# Replacements in a nanobody against an NFACT RNA-binding domain-containing protein

The target was an NFACT RNA-binding domain-containing protein from a viral metagenome.

Target sequence: MKKIPRYIESLKSDVIFEVGENAEENFQIIDHSVFTPDDLWFHVQGFSSCHVIAKIHGMELTKKQIHQVVTQGCMLAKQYSRYSYMVNLVVIYTKIKNIKKTDIVGRVYSKEVKSRIL

Starting nanobody, numbered sequentially: QVQLQESGGGLVQPGGSLRLSCSASGSLSSMKVVGWYRQALGKQRELVANIFSNGITYYIDSVKGRFTISRDNAKNMVYLQMNSLKPEDTAVYFCNAERPFLGPGSDGDDYWGQGTQVTVSS

Predicted complex (target, then binder):
Amino acid sequence: MKKIPRYIESLKSDVIFEVGENAEENFQIIDHSVFTPDDLWFHVQGFSSCHVIAKIHGMELTKKQIHQVVTQGCMLAKQYSRYSYMVNLVVIYTKIKNIKKTDIVGRVYSKEVKSRIL
Amino acid sequence: QVQLQESGGGLVQPGGSLRLSCSASGSLSSMKVVGWYRQALGKQRELVANIFSNGITYYIDSVKGRFTISRDNAKNMVYLQMNSLKPEDTAVYFCNAERPFLGPGSDGDDYWGQGTQVTVSS
Repeated sequence: MKKIPRYIESLKSDVIFEVGENAEENFQIIDHSVFTPDDLWFHVQGFSSCHVIAKIHGMELTKKQIHQVVTQGCMLAKQYSRYSYMVNLVVIYTKIKNIKKTDIVGRVYSKEVKSRIL
Repeated sequence: QVQLQESGGGLVQPGGSLRLSCSASGSLSSMKVVGWYRQALGKQRELVANIFSNGITYYIDSVKGRFTISRDNAKNMVYLQMNSLKPEDTAVYFCNAERPFLGPGSDGDDYWGQGTQVTVSS
């Protein structure tokens, strides 16, 4: 599992992002986030890819700060995907509390998702 | 479930050519992207080339101009023509196909072959 700091200019500080490197780590991220339900989860829409978590639970963030965090999380989700070379890749994101495991390791059910096209 | 089977690997001299084939037991026309990956001994599996359902192709820099990916949906076949082979191309080559999941899930259906060995050596 990778832990990647990204500087958020409007916050004047780093936010830590976690990146799962396989299906087992992707599920472990979800298990460990039960105490941090307001962290943000990111994934490339509809393709096998890593799960990315922005560790922001408990932070009081403005709309501008959230937007910059989302930008970084989406860029990381694309960067670590098999399709990082594509234009117009769709990345979805939501609070991790909206994610539930399925019977297939690494596949989740998500609700309340938002998206960015990169 | 779709099964992928690679063939056409073997031993070839530097500068030689090989054509890899991948047959699918189901419809390739439903696959958004099909590709070839390779894994050299002691290394991680890496992308070589992808071909998308709209015909767009992508190649990693080290194979550009030497390798050509193609697909024949009517025959459920994917090909990798490999020219000007170098010792650094020595690896197990895997066929891959992915059908995007269009529902609320996170992943698509991802299929892999068992691999075929390519060895470039004198």

All structures and binding outcomes here were computed predictions, not measurements.

## V34A

The binder bearing V34A was predicted to stick to the target better than the starting design. Neither valine nor alanine at this CDR1 position kept up any contact with the target, so the contacts didn't explain the gain. V34A was carried forward.

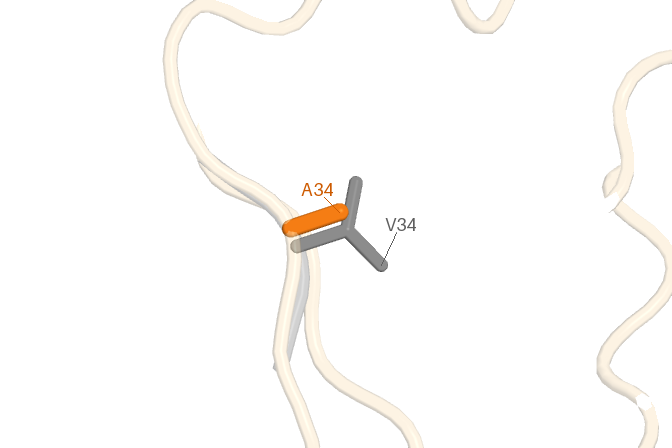
V34A, with no target residue near enough to draw; close-ups show the old side chain in gray, the new in orange and target residues in blue. These views use one predicted model apiece and draw its polar contacts as dashes; the discussion ignores those that don't recur across predictions.

## Y58R/S106E

With Y58R/S106E, predicted binding came out far weaker than for the best design so far, and the complex could not be modelled reliably. In CDR2, Y58 had rested against target Y85. In CDR3, S106 had nestled against target W41 and H43, hydrogen bonding to H43, G46 and V108, mostly through its backbone. Either the lost aromatic ring or crowding by glutamate could have been responsible.

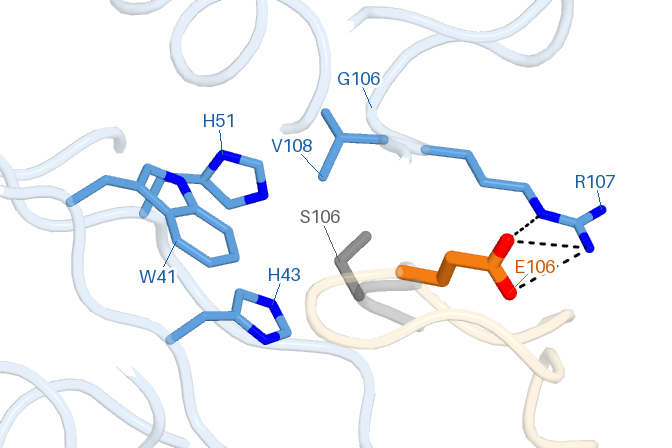
S106E with target W41, H43, H51, G106, R107 and V108.

## N96R

The N96R variant's predicted affinity fell sharply, and no trustworthy binding mode emerged. N96, in CDR3, had hydrogen bonded to target R82. Arginine probably put a long, positive side chain against another of like charge.

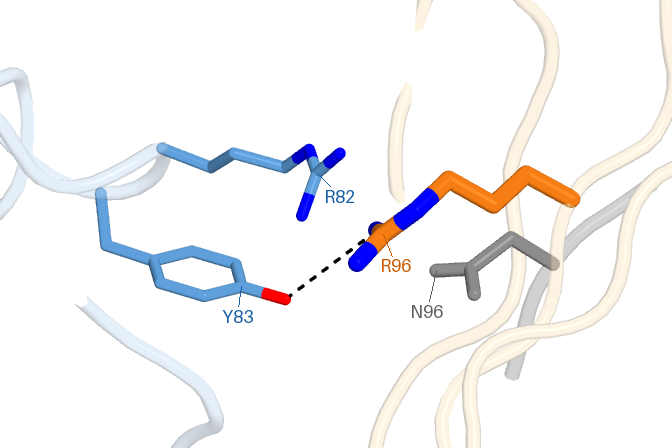
N96R with target R82 and Y83.

## G103E

Computed against the best design so far, G103E was about flat for binding and wasn't kept. Neither residue at this CDR3 position engaged the target steadily. Nearby contacts were traded: for example, binder P104 gained a backbone hydrogen bond to target S110, while binder S106 lost one to target H43.

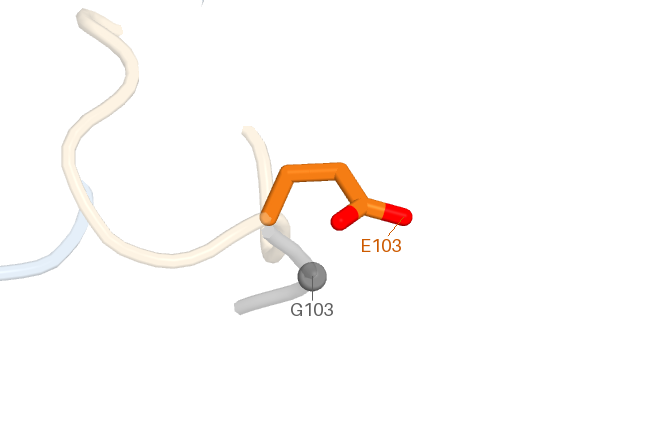
G103E, with no target residue near enough to draw.

## F52W/G103E

Applied to the best design so far, F52W/G103E strongly favored predicted binding. In CDR2, F52 had lain against target Y85 and M86. Tryptophan kept those contacts, reached target F47 and Y83, and hydrogen bonded to Y85. Its broader ring, with an NH donor, seemed well suited to this aromatic patch.

E103 now hydrogen bonded to the side chain and backbone of target S110, while binder S106 let go of target W41 and H43. Since G103E alone had been neutral, tryptophan probably drove the gain, though the pair may have cooperated. Both were carried forward.

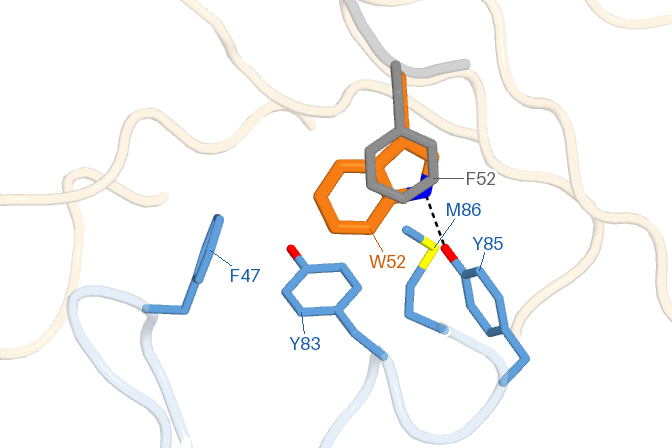
F52W with target F47, Y83, Y85 and M86.

## G108L

The G108L variant showed much poorer predicted binding, with no dependable placement on the target. The backbone of G108, in CDR3, had hydrogen bonded to target G46 and S48. Such a close approach likely left no room for leucine.

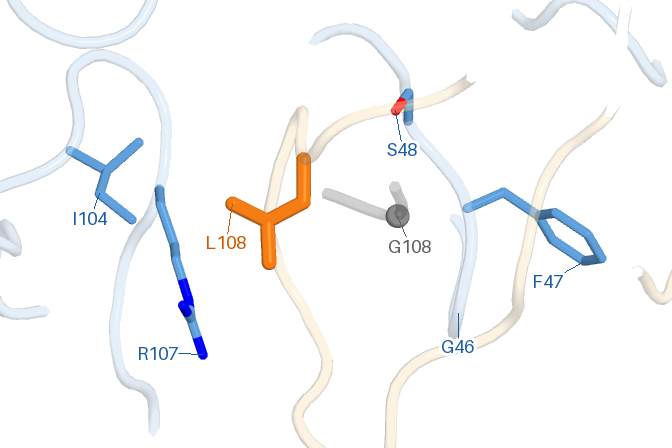
G108L with target G46, F47, S48, I104 and R107.

## S106T/D107Y

The binder bearing S106T/D107Y was predicted to hold the target less well than the best design so far. Binder S106 had leaned on target R107 and hydrogen bonded to the target's V108 backbone, whereas threonine only grazed G46 and V108. Binder D107, also in CDR3, had hydrogen bonded to target H43 and, through its backbone, to target G106 and R107. Tyrosine still reached the latter pair but lost H43. Either replacement could have caused the drop.

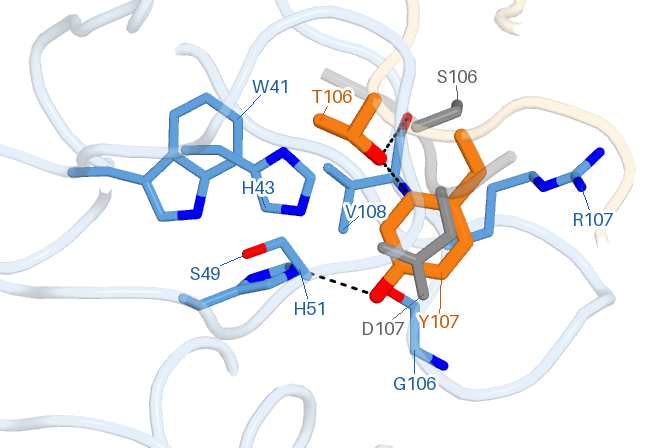
S106T/D107Y with target W41, H43, S49, H51, G106, R107 and V108.

## E98K

With E98K, predicted binding came out far weaker, and the model couldn't settle on a complex. E98, in CDR3, had formed a salt bridge with target R82, hydrogen bonded to S48 and Y83, and lain against F47. Lysine presumably turned that attraction into repulsion and couldn't accept the hydrogen bonds.

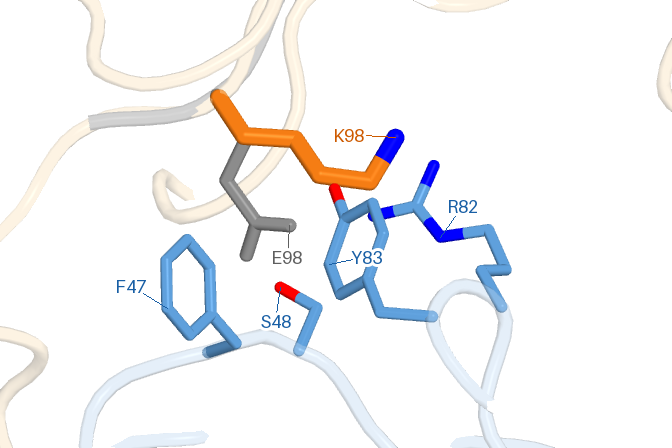
E98K laid onto the earlier design's pose, with target F47, S48, R82 and Y83.

## D107I

The D107I variant's predicted affinity decreased steeply. Isoleucine touched target S48 and R107 but made none of aspartate's hydrogen bonds, and neighboring binder S106 lost its bond to target V108. A branched, nonpolar side chain apparently unsettled this polar stretch of the loop.

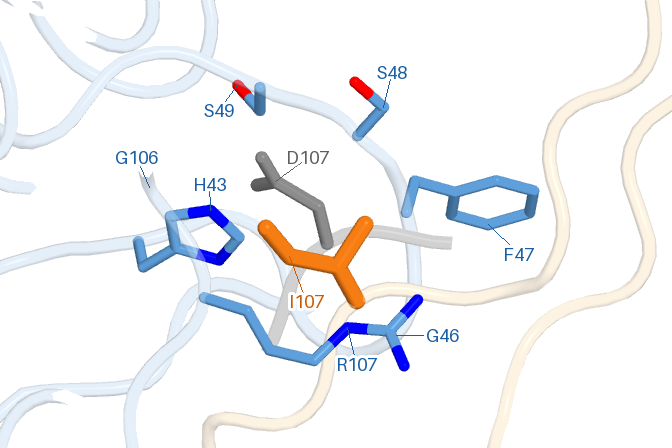
D107I with target H43, G46, F47, S48, S49, G106 and R107.

## S106I

The computed outcome of S106I was negative for binding. Isoleucine merely brushed target G46, F47 and V108, and had no hydroxyl to bond with the V108 backbone. Binder D107 also lost its backbone hydrogen bond to target R107, suggesting that the extra bulk displaced the loop.

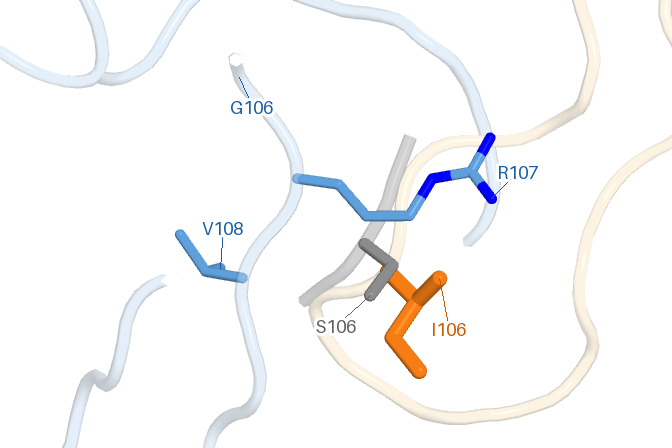
S106I with target G106, R107 and V108.

## E98S

Applied to the best design so far, E98S disfavored predicted binding, though less severely than lysine had. Serine kept the contact with target F47 but lost the salt bridge to R82 and the hydrogen bonds to S48 and Y83. It was probably too short and, being neutral, neither attracted nor repelled the arginine.

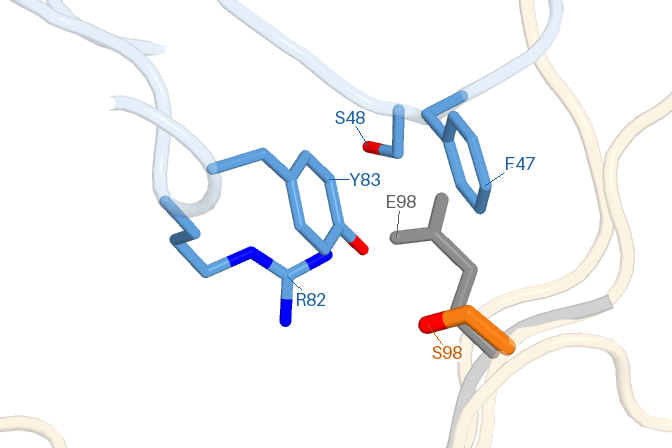
E98S with target F47, S48, R82 and Y83.

## S106G/D107E

The S106G/D107E variant showed poorer predicted binding. Glycine traded serine's contacts with target R107 and V108 for a backbone hydrogen bond to G46. Glutamate kept the bond to target H43 and added one to H51, but lost aspartate's backbone bonds to target G106 and R107. Keeping the charge wasn't enough here, although the two replacements' effects couldn't be separated.

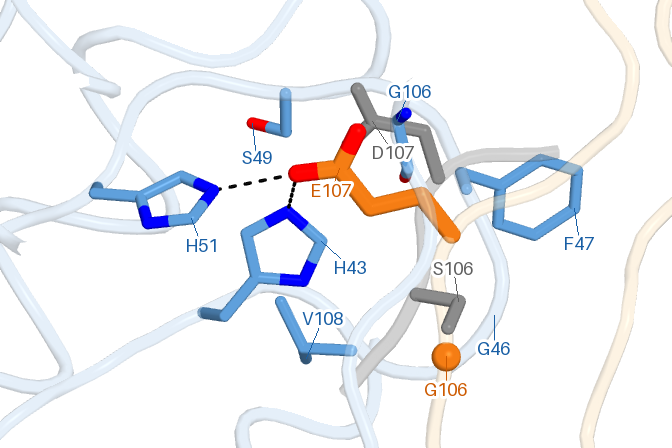
S106G/D107E with target H43, G46, F47, S49, H51, G106 and V108.

## D109N

The binder bearing D109N was expected to stick less well than the best design so far. In CDR3, D109's salt bridge with target R107 became a neutral hydrogen bond. Asparagine is nearly the same shape as aspartate, so the charge itself seemed to matter.

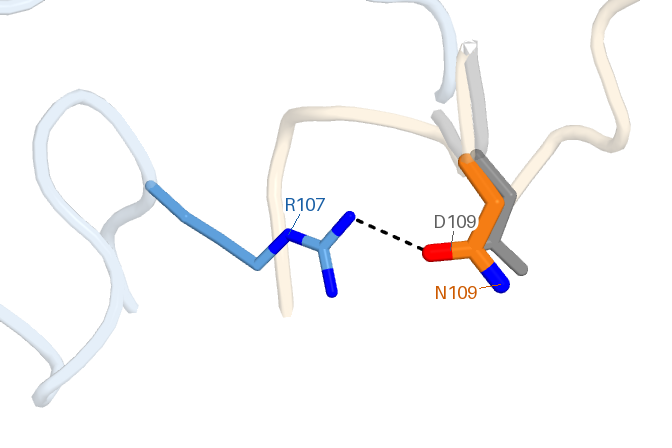
D109N with target R107.

## D107A

With D107A, modelled binding came out weaker. Alanine kept the backbone hydrogen bond to target R107 but lost the contacts with H43, S48 and G106. The drop was milder than with isoleucine, suggesting that an ill-fitting side chain cost more than simply removing the carboxylate.

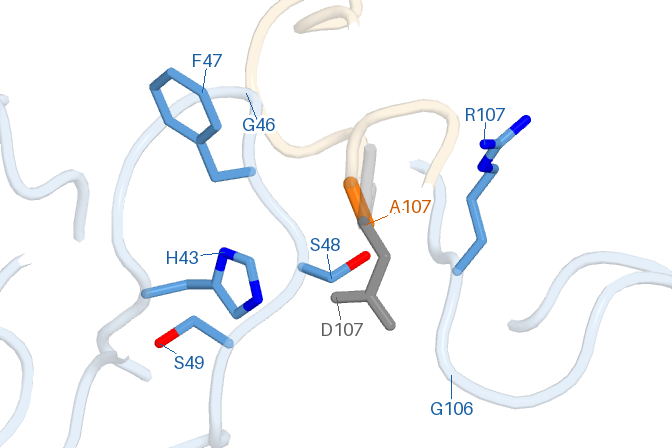
D107A with target H43, G46, F47, S48, S49, G106 and R107.

## E98F

The E98F variant's predicted affinity dropped heavily, leaving its position on the target uncertain. Although target F47 and Y83 offered aromatic neighbors, phenylalanine couldn't replace glutamate's bonds to S48, Y83 and R82. Its bulk may explain why it fared worse than serine.

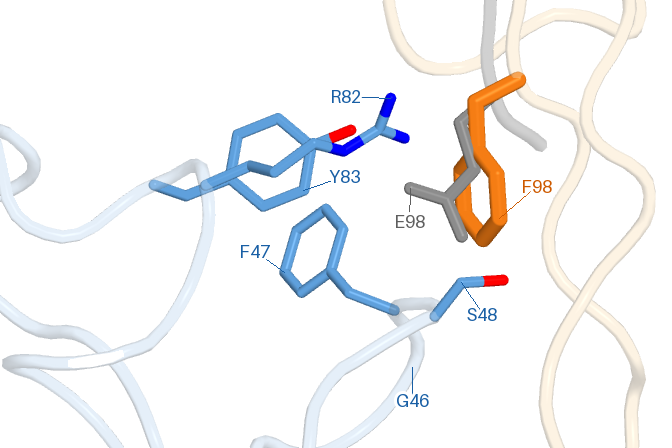
E98F with target G46, F47, S48, R82 and Y83.

## D107T

Computed against the best design so far, D107T was strongly negative for binding. Threonine touched target S48 and hydrogen bonded to R107, but lost H43 and G106. Like isoleucine, it branches right next to the backbone, and both fared worse than alanine, so that shape probably suited the loop badly.

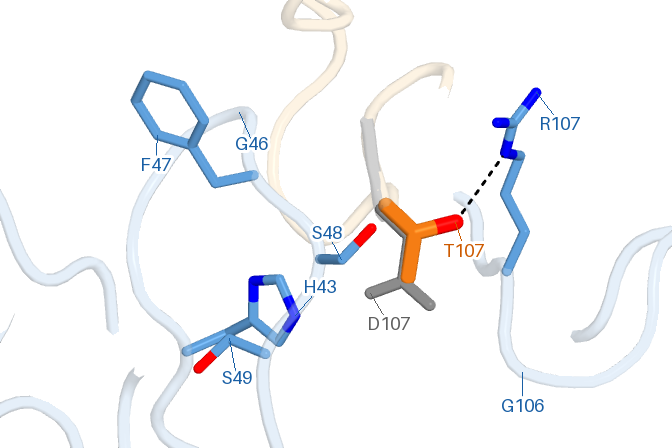
D107T with target H43, G46, F47, S48, S49, G106 and R107.

## L102K

Applied to the best design so far, L102K favored predicted binding. Neither side chain at this CDR3 position made lasting contact with the target. However, binder P104 now rested against target Q45 and I92, and the backbone of binder G105 hydrogen bonded to target H43. Lysine may have helped indirectly, by facing solvent and letting the loop settle closer. It was carried forward.

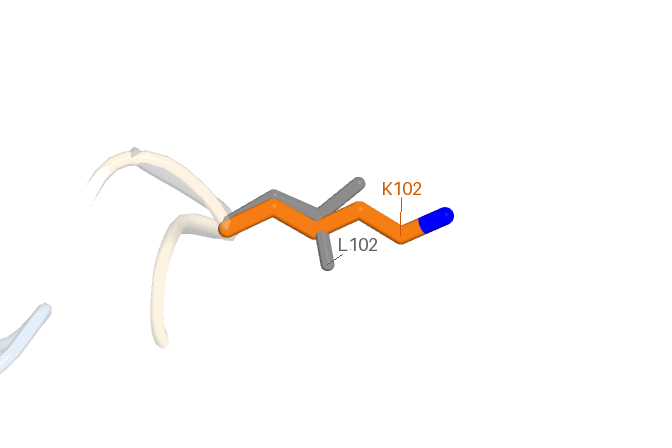
L102K, with no target residue near enough to draw.

## G108Y

The G108Y variant showed far poorer predicted binding. Tyrosine pressed against target H43, F47 and S48 and made a backbone hydrogen bond to R107, but glycine's bonds to G46 and S48 disappeared. Despite some new contacts elsewhere, binder W52 lost its packing against target Y85, and binder I56 came away from M86. As with leucine, bulk here seemed to disturb the wider fit.

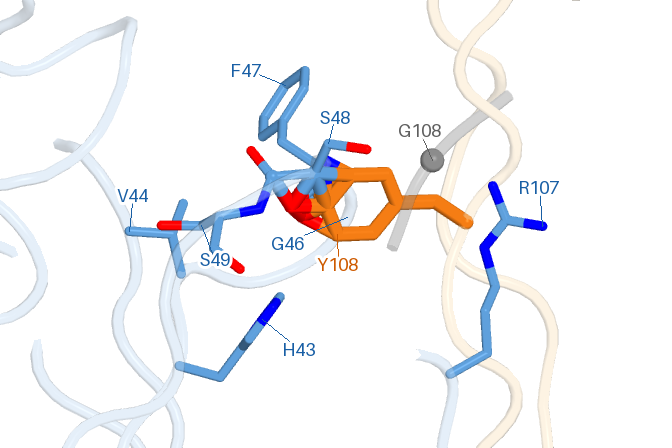
G108Y with target H43, V44, G46, F47, S48, S49 and R107.

## What this target wants from a binder

The best design overall was V34A/F52W/L102K/G103E. It was predicted to bind far better than the starting nanobody, with a confidently modelled interface.

Final sequence: QVQLQESGGGLVQPGGSLRLSCSASGSLSSMKVAGWYRQALGKQRELVANIWSNGITYYIDSVKGRFTISRDNAKNMVYLQMNSLKPEDTAVYFCNAERPFKEPGSDGDDYWGQGTQVTVSS

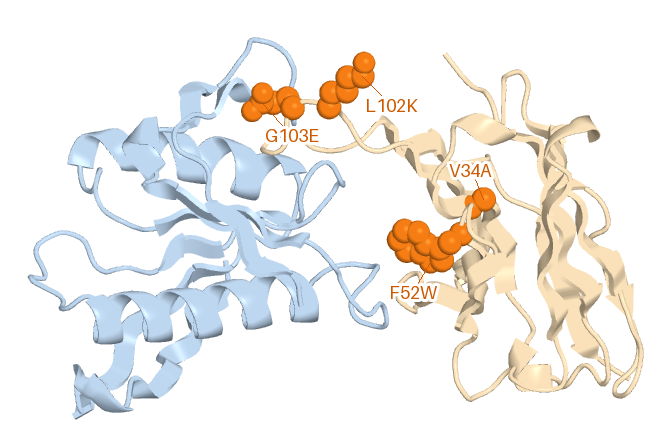
The final complex, with the target pale blue, the binder pale orange and the side chains that differ from the start as orange spheres.

The predictions favored a large aromatic at binder position 52, with tryptophan spanning target F47, Y83, Y85 and M86 and binder Y58 also resting against Y85. They favored acidic side chains facing the target's arginines: binder E98 at R82 and binder D109 at R107. Binder D110 also paired with target R82, but was never varied.

In the binder's CDR3, the preference was for small residues with precise hydrogen bonds: S106 to the target's V108 backbone, D107 to target H43, and G108 lying close against target G46 and S48. Binder A34 and K102 helped without steady target contacts, while E103 was favored only in combination with W52.

The predictions argued against positive charge at binder positions 96 and 98, neutralizing 98 or 109, bulk at 106 or 108, and replacing D107, especially with isoleucine or threonine.